Interviewer: A proline in a loop of the target, the transcription elongation factor GreA from a Candidatus Dojkabacteria bacterium, sits against our starting nanobody.

The target reads: MARKKAQKDEELIQMTQASYDELVKELEFRKTTERENIAKEISAARELGDLSENHAYTVAMEKKDINENRISDLESLIKNVQIVKTSSSTSLVTIGSKVQITNLKTKKSREVTLTGSEQTEAADPSEGKVSKDSPIGSAILNARKGDIVHVKLPIGTVEYKIDKVA

The nanobody, numbered sequentially rather than by an antibody scheme, reads: EVQLVESGGGLVQTGGSLRLSCTASGSISSFTAMGWYRQVPGTQYELVAGIRSSGKTLYEDSVKGRFTISRDNAKNTLYLQMNSLKPEDTGMYYCAGTRGWFGPDSWGQGTQVTVSS

The two are predicted to dock like this:
């Protein structure tokens, strides 16, 4: 019944089950292994402080800030998740869709998977993932097969045609 | 993986200036283009400025004439000089690098710019 439905438009973050599982795994790593490694780097840099460059301590502290910020982001994301089903039979691009896009200038095609999870982290390009907030992800979200989308990139504005949606 | 770290953000009054820096842990010459994005929380990233490996630049219309992007390959550093700042320039500024035409491959963690009226 509708009473169990969360108000998903204001605070819930939509993502696939696979994306959620990856976030949980990363959070565990960053809270345990990575935290411990960074603490060891900071401790080692302090022991060499008078005899070494300030750069080691600065680098270690920057790693700590990056890791702690990511932990905070992950905890926030995981708290407010709504799992969305992968749509394989529609022409509409939704979170979880595998989308083939063709760059209309170069004629090269690429398959990307739209994720909704990484607010400040870009999707992993080696796995073809793009987040819904990224330049490409935001442009293709809610587009349909056959649409041409425009994306502003540092190299220039590019046009992609959406060839397939799975 | 090349890590990007931004600095130079802060609080500034309307009409003021800031210079953002983005230092890379490795060579930035492998990027075909680099740029600056900004985000107000709850919105999508907006490209502010880009620079190609050739040196060719581009700017969002709202910042043309006020912002200047540049880079120093020897120092592996990207810069954004921001002049005549306005409250609508407030946001988190991210350095980004790309090796292709399918979006940035590397992102910084961001530096906050706040412009008071």
């Amino acid at each position: 019944m509708a009473r169990k439905k969360a108000q998903k438009d204001e605070e819930l973050i939509q993502m696939t089950q696979a994306s959620y599982d990856e976030l949980v795994k990363e959070l565990e790593f960053r809270k345990t292994t990575e935290r411990e490694n960074i603490a060891k780097e900071i401790s080692a840099a302090r022991e060499l402080g008078d005899l070494s460059e300030n750069h080691a301590y600065t680098v270690a502290m920057e790693k700590k800030d990056i890791n702690e910020n990511r932990i905070s982001d992950l905890e926030s994301l995981i708290k407010n998740v709504q799992i969305v089903k992968t749509s394989s039979s529609t022409s509409l691009v939704t979170i979880g869709s595998k989308v083939q896009i063709t760059n209309l200038k170069t004629k090269k095609s690429r398959e990307v998977t739209l994720t909704g999870s990484e607010q400040t982290e870009a999707a992993d390009p080696s796995e073809g993932k793009v987040s819904k907030d990224s330049p490409i992800g935001s442009a293709i979200l809610n587009a349909r097969k056959g649409d041409i989308v425009h994306v502003k990139l540092p190299i220039g504005t590019v046009e992609y045609k959406i060839d397939k949606v799975a | 993986e090349v890590q990007l770290v931004e600095s130079g953000g802060g609080l500034v009054q309307t009409g003021g200036s800031l210079r953002l820096s983005c230092t890379a842990s490795g060579s930035i010459s492998s990027f075909t283009a680099m740029g600056w994005y900004r985000q107000v929380p709850g919105t999508q990233y907006e490209l502010v400025a880009g620079i190609r490996s050739s040196g060719k630049t581009l700017y969002e219309d709202s910042v043309k004439g006020r912002f200047t992007i540049s880079r120093d390959n020897a120092k592996n550093t990207l810069y954004l000089q921001m002049n005549s700042l306005k409250p609508e320039d407030t946001g988190m500024y991210y350095c980004a690098g790309t090796r292709g035409w399918f979006g940035p491959d590397s992102w910084g963690q961001g530096t906050q710019v706040t412009v008071s009226s």

What surrounds that proline?

Designer: Target Pro154 and its neighbour Ile155 meet binder Ala33, while framework Tyr37 and Leu47 also touch the proline. CDR3 reaches the target's strands nearby. All structures and binding changes here are computed, not measured.

Interviewer: Claim: swapping binder leucine 58 to phenylalanine, tryptophan 101 to glutamate and glycine 103 to asparagine makes a better binder. Agree or disagree?

Designer: Agree, it is predicted to bind better, and becomes the best design so far. In CDR2, Phe58 rests against target Ile155 and Gly156, which leucine only grazes. In CDR3, Glu101 keeps tryptophan's backbone hydrogen bond to target Tyr160 and adds a bond to target Asn103. The binder's own Asn103 hydrogen-bonds to target Ser134 and the Ile136 backbone. This candidate alone cannot divide the credit.

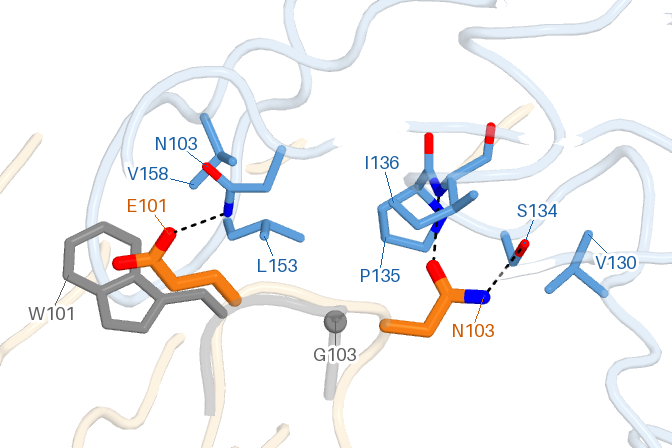
Tryptophan 101 to glutamate and glycine 103 to asparagine near target Asn103, Ser134 and Ile136, with old side chains gray, new ones orange and target residues blue. Only one of the repeated predictions is pictured each time, with dashes for its possible hydrogen bonds; the text counts only contacts that most of the models share.

Interviewer: Building on that, could threonine 32 to alanine boost binding?

Designer: No, predicted binding falls sharply. This CDR1 threonine only brushes target Ile155, yet the variant has no reliable docking. That contact hardly explains it; perhaps threonine supports the loop's shape.

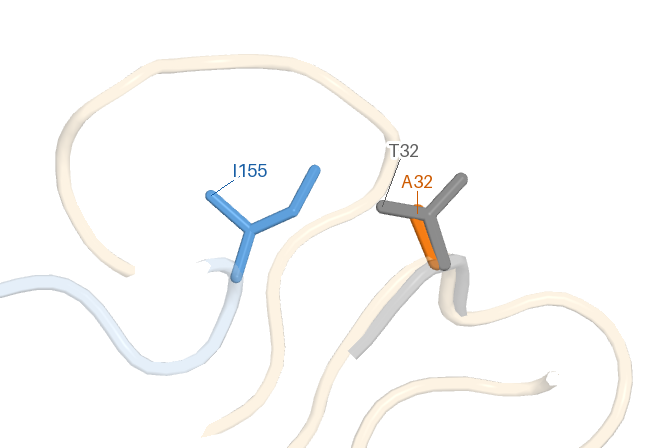
Threonine 32 to alanine, overlaid on the earlier pose beside target Ile155.

Interviewer: Is alanine 33 to isoleucine harmful or helpful?

Designer: Very harmful, the predictions suggest. This CDR1 alanine nestles against target Pro154 and Ile155, and with isoleucine no convincing complex forms. There is probably little room beyond a methyl group.

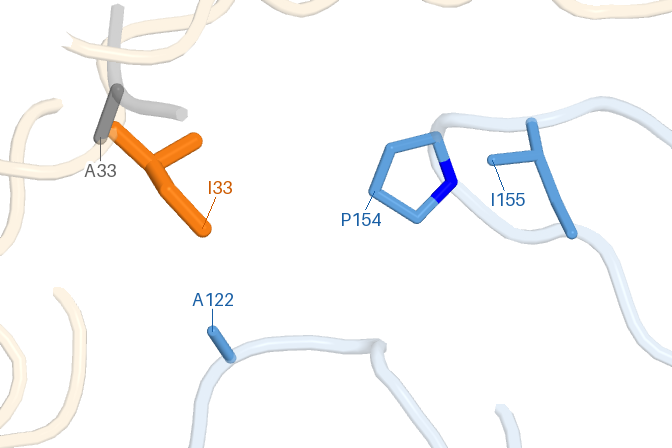
Alanine 33 to isoleucine near target Pro154 and Ile155.

Interviewer: Claim: phenylalanine 58 to asparagine beats the best design so far. Agree?

Designer: Disagree; predicted binding is about equal. The ring's contact with target Ile155 and Gly156 gives way to a hydrogen bond with the Pro154 backbone, apparently an even trade. Phe58 stays.

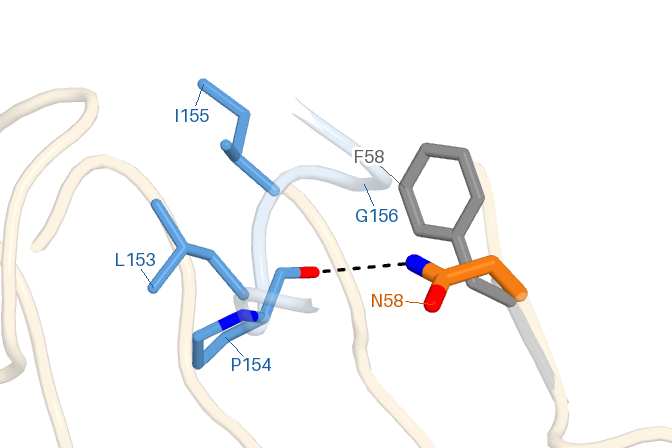
Phenylalanine 58 to asparagine beside target Pro154, Ile155 and Gly156.

Interviewer: Could arginine 99 to lysine strengthen binding?

Designer: Yes, a gain is predicted, and Lys99 is carried forward. Neither side chain at this CDR3 position touches the target steadily, and binder Glu60 loses its salt bridge to target Lys152. The contacts don't explain the improvement.

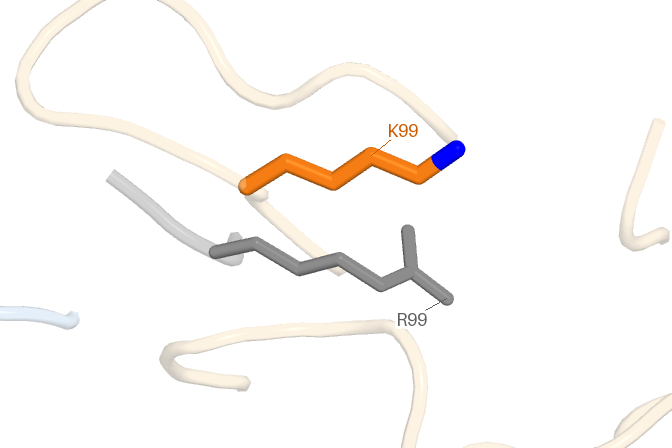
Arginine 99 to lysine, with no target residue close enough to draw.

Interviewer: Does alanine 33 to methionine harm or help?

Designer: It does great harm to predicted binding. Alanine's fit against target Pro154 and Ile155 is replaced by an uncertain placement of the binder. Flexible methionine fares like branched isoleucine, which points to size as the problem.

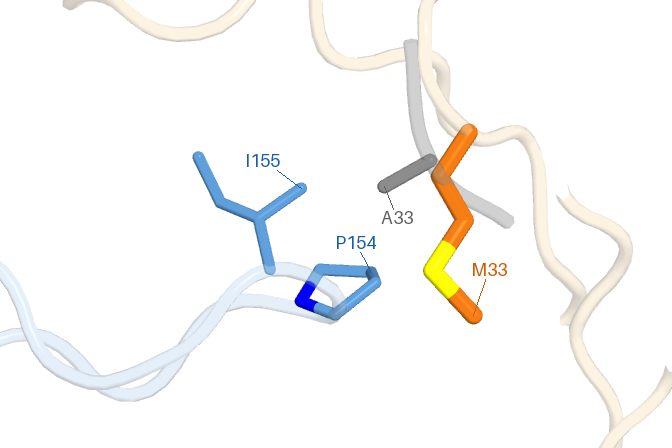
Alanine 33 to methionine beside target Pro154 and Ile155.

Interviewer: Claim: binder asparagine 103 to serine improves on the best design so far. Your view?

Designer: I disagree; it is predicted to bind far worse. Serine still touches target Ile136 but loses the hydrogen bonds to its backbone and to Ser134. Binder Glu101 also loses its bond to target Asn103. Serine is probably too short to replace the amide.

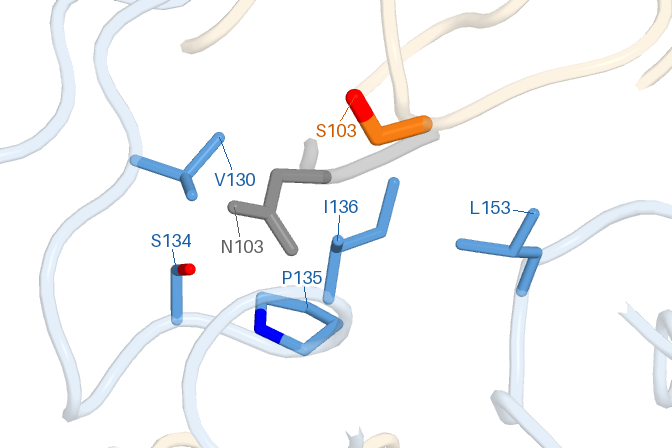
Asparagine 103 to serine near target Ser134 and Ile136.

Interviewer: Could phenylalanine 102 to tryptophan boost binding?

Designer: No, a large drop is expected. This CDR3 phenylalanine lies against target Arg110, Val112, Val130 and Ile136. Tryptophan gains Ile101 and Tyr160 but loses Val130, so the larger ring may sit less well in this mostly hydrophobic patch.

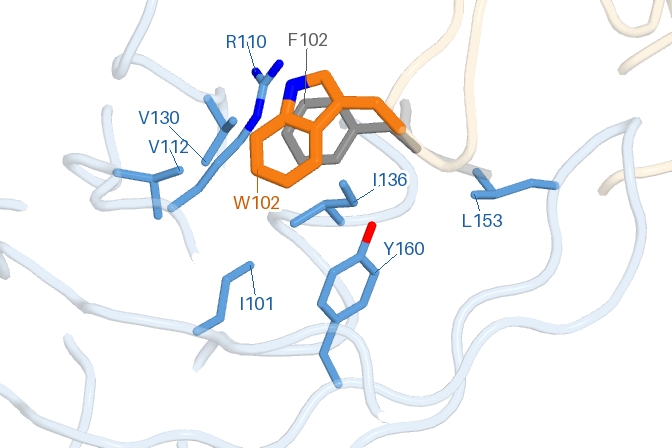
Phenylalanine 102 to tryptophan among target Ile101, Arg110, Val112, Val130, Ile136 and Tyr160.

Interviewer: Is returning binder asparagine 103 to glycine harmful or helpful?

Designer: Strongly harmful, by prediction. Glycine only skims target Ile136 and loses the bonds to it and Ser134, while binder Glu101 shifts toward target Thr106. This isolates one of the first candidate's swaps and suggests that the asparagine anchors CDR3.

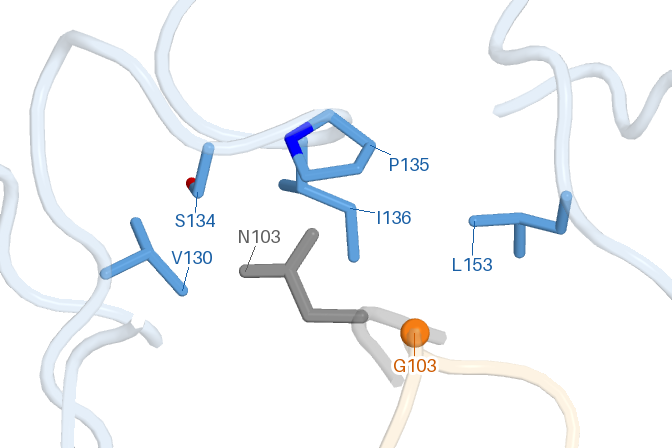
Asparagine 103 to glycine near target Ser134, Pro135 and Ile136.

Interviewer: Claim: arginine 52 to tyrosine gives a better binder. Agree or disagree?

Designer: Disagree; modelled binding is much worse. In CDR2, arginine lies along target Ile155 and hydrogen-bonds to its backbone. With tyrosine, the complex is unresolved. A rigid ring may not fit where a flexible chain can bend.

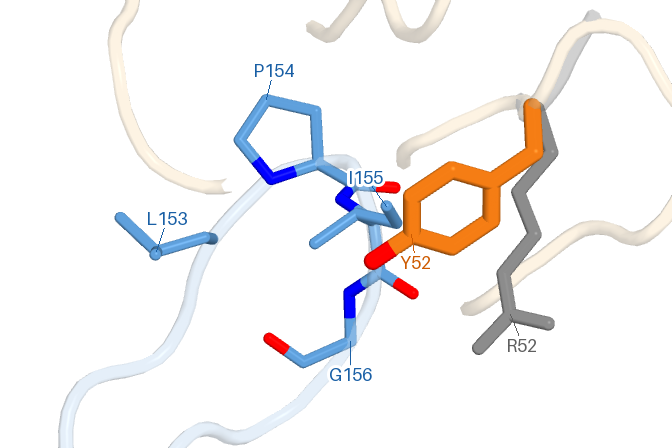
Arginine 52 to tyrosine, overlaid on the earlier pose near target Ile155 and Gly156.

Interviewer: Could glycine 50 to methionine, threonine 98 to tryptophan and proline 104 to valine together boost binding?

Designer: No, predicted binding drops steeply, with no trustworthy pose. Gly50 in CDR2 borders target Pro154, while CDR3's Thr98 and Pro104 touch Pro154 and Pro135 respectively. Crowding around these prolines is plausible, but no single swap can be blamed.

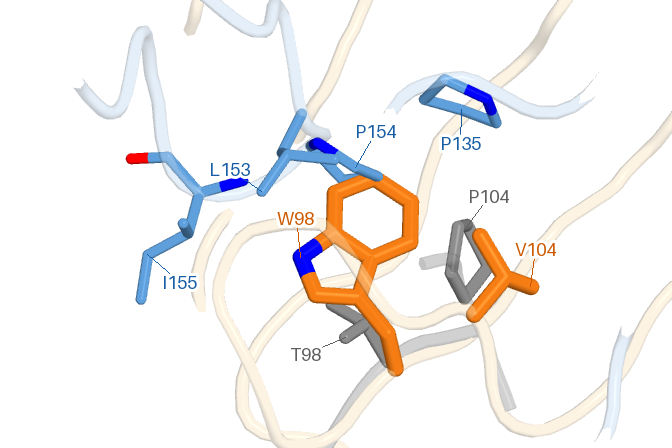
Proline 104 to valine and threonine 98 to tryptophan, overlaid on the earlier pose near target Pro135 and Pro154.

Interviewer: Is glycine 100 to glutamine harmful or helpful?

Designer: Harmful, according to the prediction. This CDR3 glycine grazes target Ile155. Glutamine adds a hydrogen bond to target Arg110, and binder Glu60 regains its salt bridge, so new contacts aren't enough. The loop may need glycine's backbone freedom.

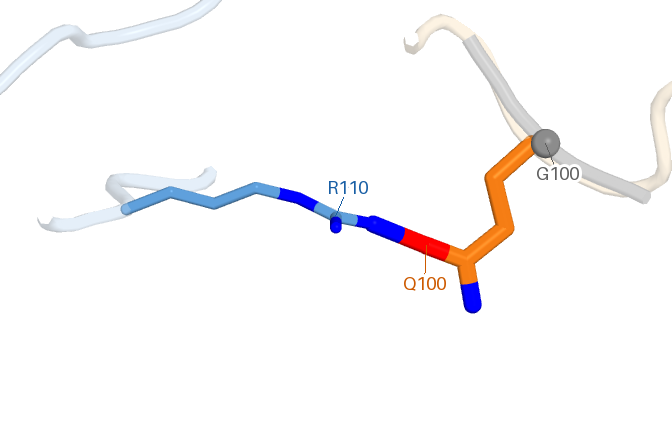
Glycine 100 to glutamine beside target Arg110.

Interviewer: Claim: methionine 34 to alanine outperforms the best design so far. Agree?

Designer: Disagree; it is expected to bind far worse. CDR1's Met34 has only slight contact with target Pro154, yet alanine leaves the docking uncertain. This position usually points into a nanobody's core, so the swap may weaken the loop's support.

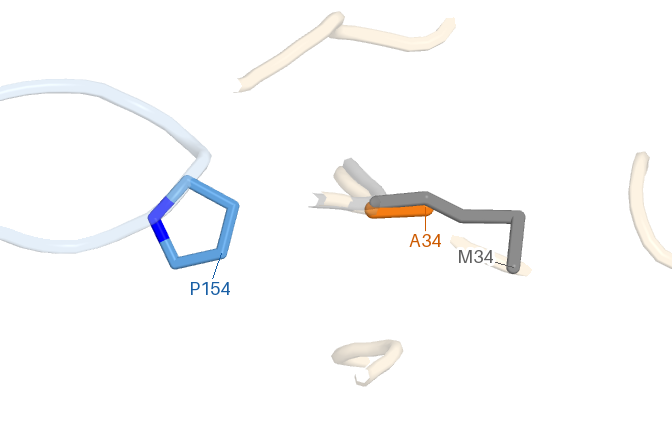
Methionine 34 to alanine, overlaid on the earlier pose near target Pro154.

Interviewer: Could glycine 50 to alanine, arginine 52 to isoleucine and phenylalanine 102 to arginine improve binding?

Designer: No, the prediction is much weaker binding and no dependable complex. The original residues meet target Pro154, Ile155 and the Val112 patch, respectively. Putting a positive charge in that greasy patch, beside target Arg110, looks costly, though the effects can't be separated.

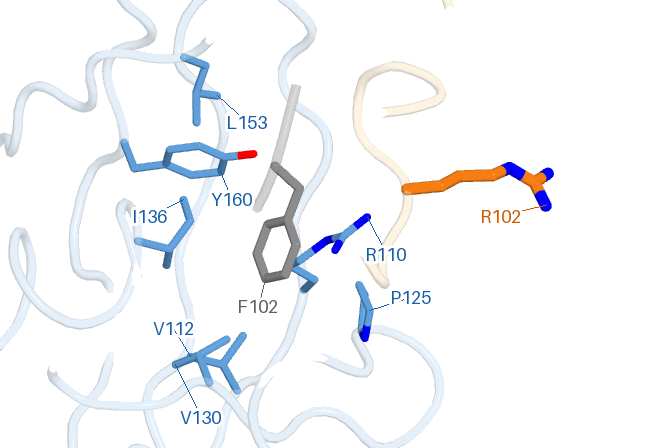
Phenylalanine 102 to arginine, overlaid on the earlier pose near target Arg110, Val112, Val130 and Ile136.

Interviewer: Are glycine 35 to arginine, glutamate 101 to threonine and phenylalanine 102 to methionine harmful or helpful?

Designer: Together, very harmful in the model, which cannot place the binder with confidence. CDR1's Gly35 lies near target Pro154, where arginine may not fit. The other swaps remove the carboxylate that bonds to target Asn103 and the ring against Val112. Any could contribute.

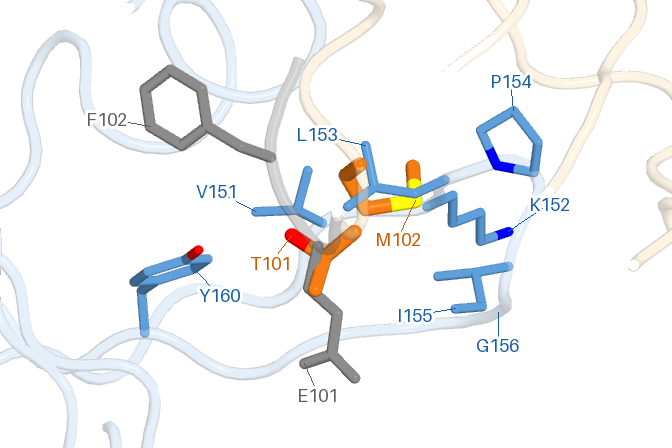
Phenylalanine 102 to methionine and glutamate 101 to threonine, overlaid on the earlier pose near target Leu153, Ile155 and Tyr160.

Interviewer: Claim: isoleucine 51 to proline, glycine 100 to threonine and glutamate 101 to arginine make a better binder. Agree?

Designer: Disagree; predicted binding is far worse, and no clear pose emerges. Ile51 in CDR2 and Gly100 only brush the target's proline loop, while Glu101 bonds to target Asn103. Proline could distort the backbone, threonine stiffen CDR3, or the reversed charge be unwelcome. The cause remains open.

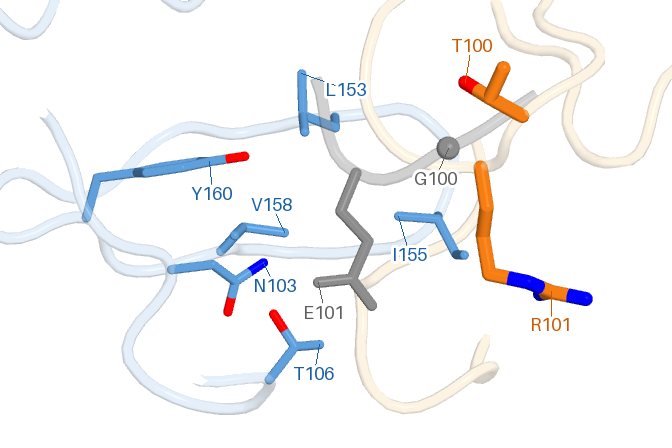
Glutamate 101 to arginine and glycine 100 to threonine, overlaid on the earlier pose near target Asn103, Ile155 and Val158.

Interviewer: Could threonine 32 to proline, glycine 35 to methionine and glycine 100 to isoleucine boost binding?

Designer: No, a large loss is predicted, without a settled complex. All three original residues lightly touch target Pro154 or Ile155. Their replacements add bulk or rigidity, possibly reshaping CDR1 and CDR3, but none is tested alone.

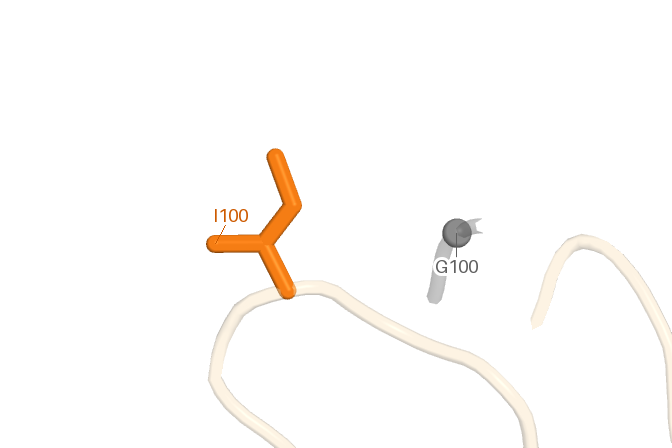
Glycine 100 to isoleucine, overlaid on the earlier pose, with no target residue close enough to draw.

Interviewer: Is arginine 52 to serine harmful or helpful?

Designer: Helpful, the prediction says, so Ser52 is kept. Serine gives up arginine's hydrogen bond to the target Ile155 backbone and only grazes that residue. Lost contacts don't explain a gain, but given tyrosine's result, a small side chain may ease crowding.

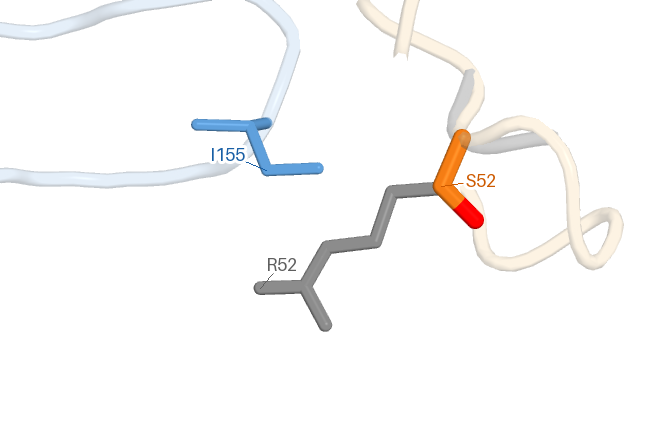
Arginine 52 to serine beside target Ile155.

Interviewer: Which design is best overall?

Designer: That last one, predicted to bind far better than the start, with a confidently modelled interface. It carries Ser52, Phe58, Lys99, Glu101 and Asn103.

Its sequence is: EVQLVESGGGLVQTGGSLRLSCTASGSISSFTAMGWYRQVPGTQYELVAGISSSGKTFYEDSVKGRFTISRDNAKNTLYLQMNSLKPEDTGMYYCAGTKGEFNPDSWGQGTQVTVSS

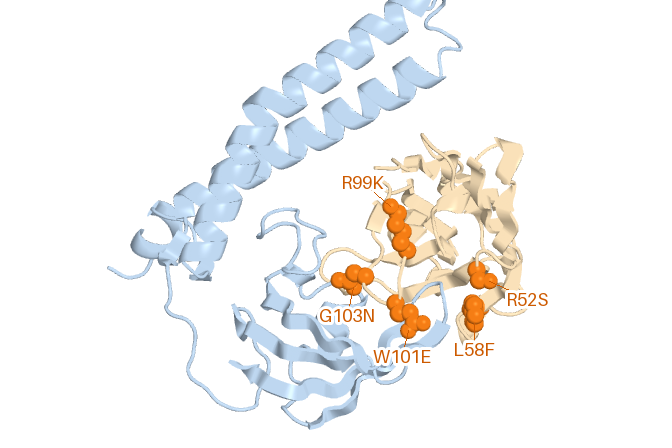
The final complex, with the target pale blue, the binder pale orange and side chains that differ from the start as orange spheres.

Interviewer: What does this target want from a binder?

Designer: The predictions favor a close fit around target Pro154 and Ile155, with small Ala33 alongside Tyr37, Leu47 and Thr98. Binder position 52 does best with serine, while 58 accepts phenylalanine or asparagine. Pro104 and Trp107 cover target Pro135.

In CDR3, they favor phenylalanine at 102 for the hydrophobic patch and asparagine at 103 for hydrogen bonds to target Ser134 and Ile136. Glu101 suits target Asn103 and, in the final model, forms a salt bridge with Lys105, though its own contribution is never isolated. Lysine is preferred to arginine at 99, for unclear reasons.

They argue against bulk at binder position 33, tyrosine at 52, tryptophan at 102 and anything shorter at 103. They also favor leaving Thr32, Met34 and Gly100 alone, since these residues may shape the loops despite hardly meeting the target.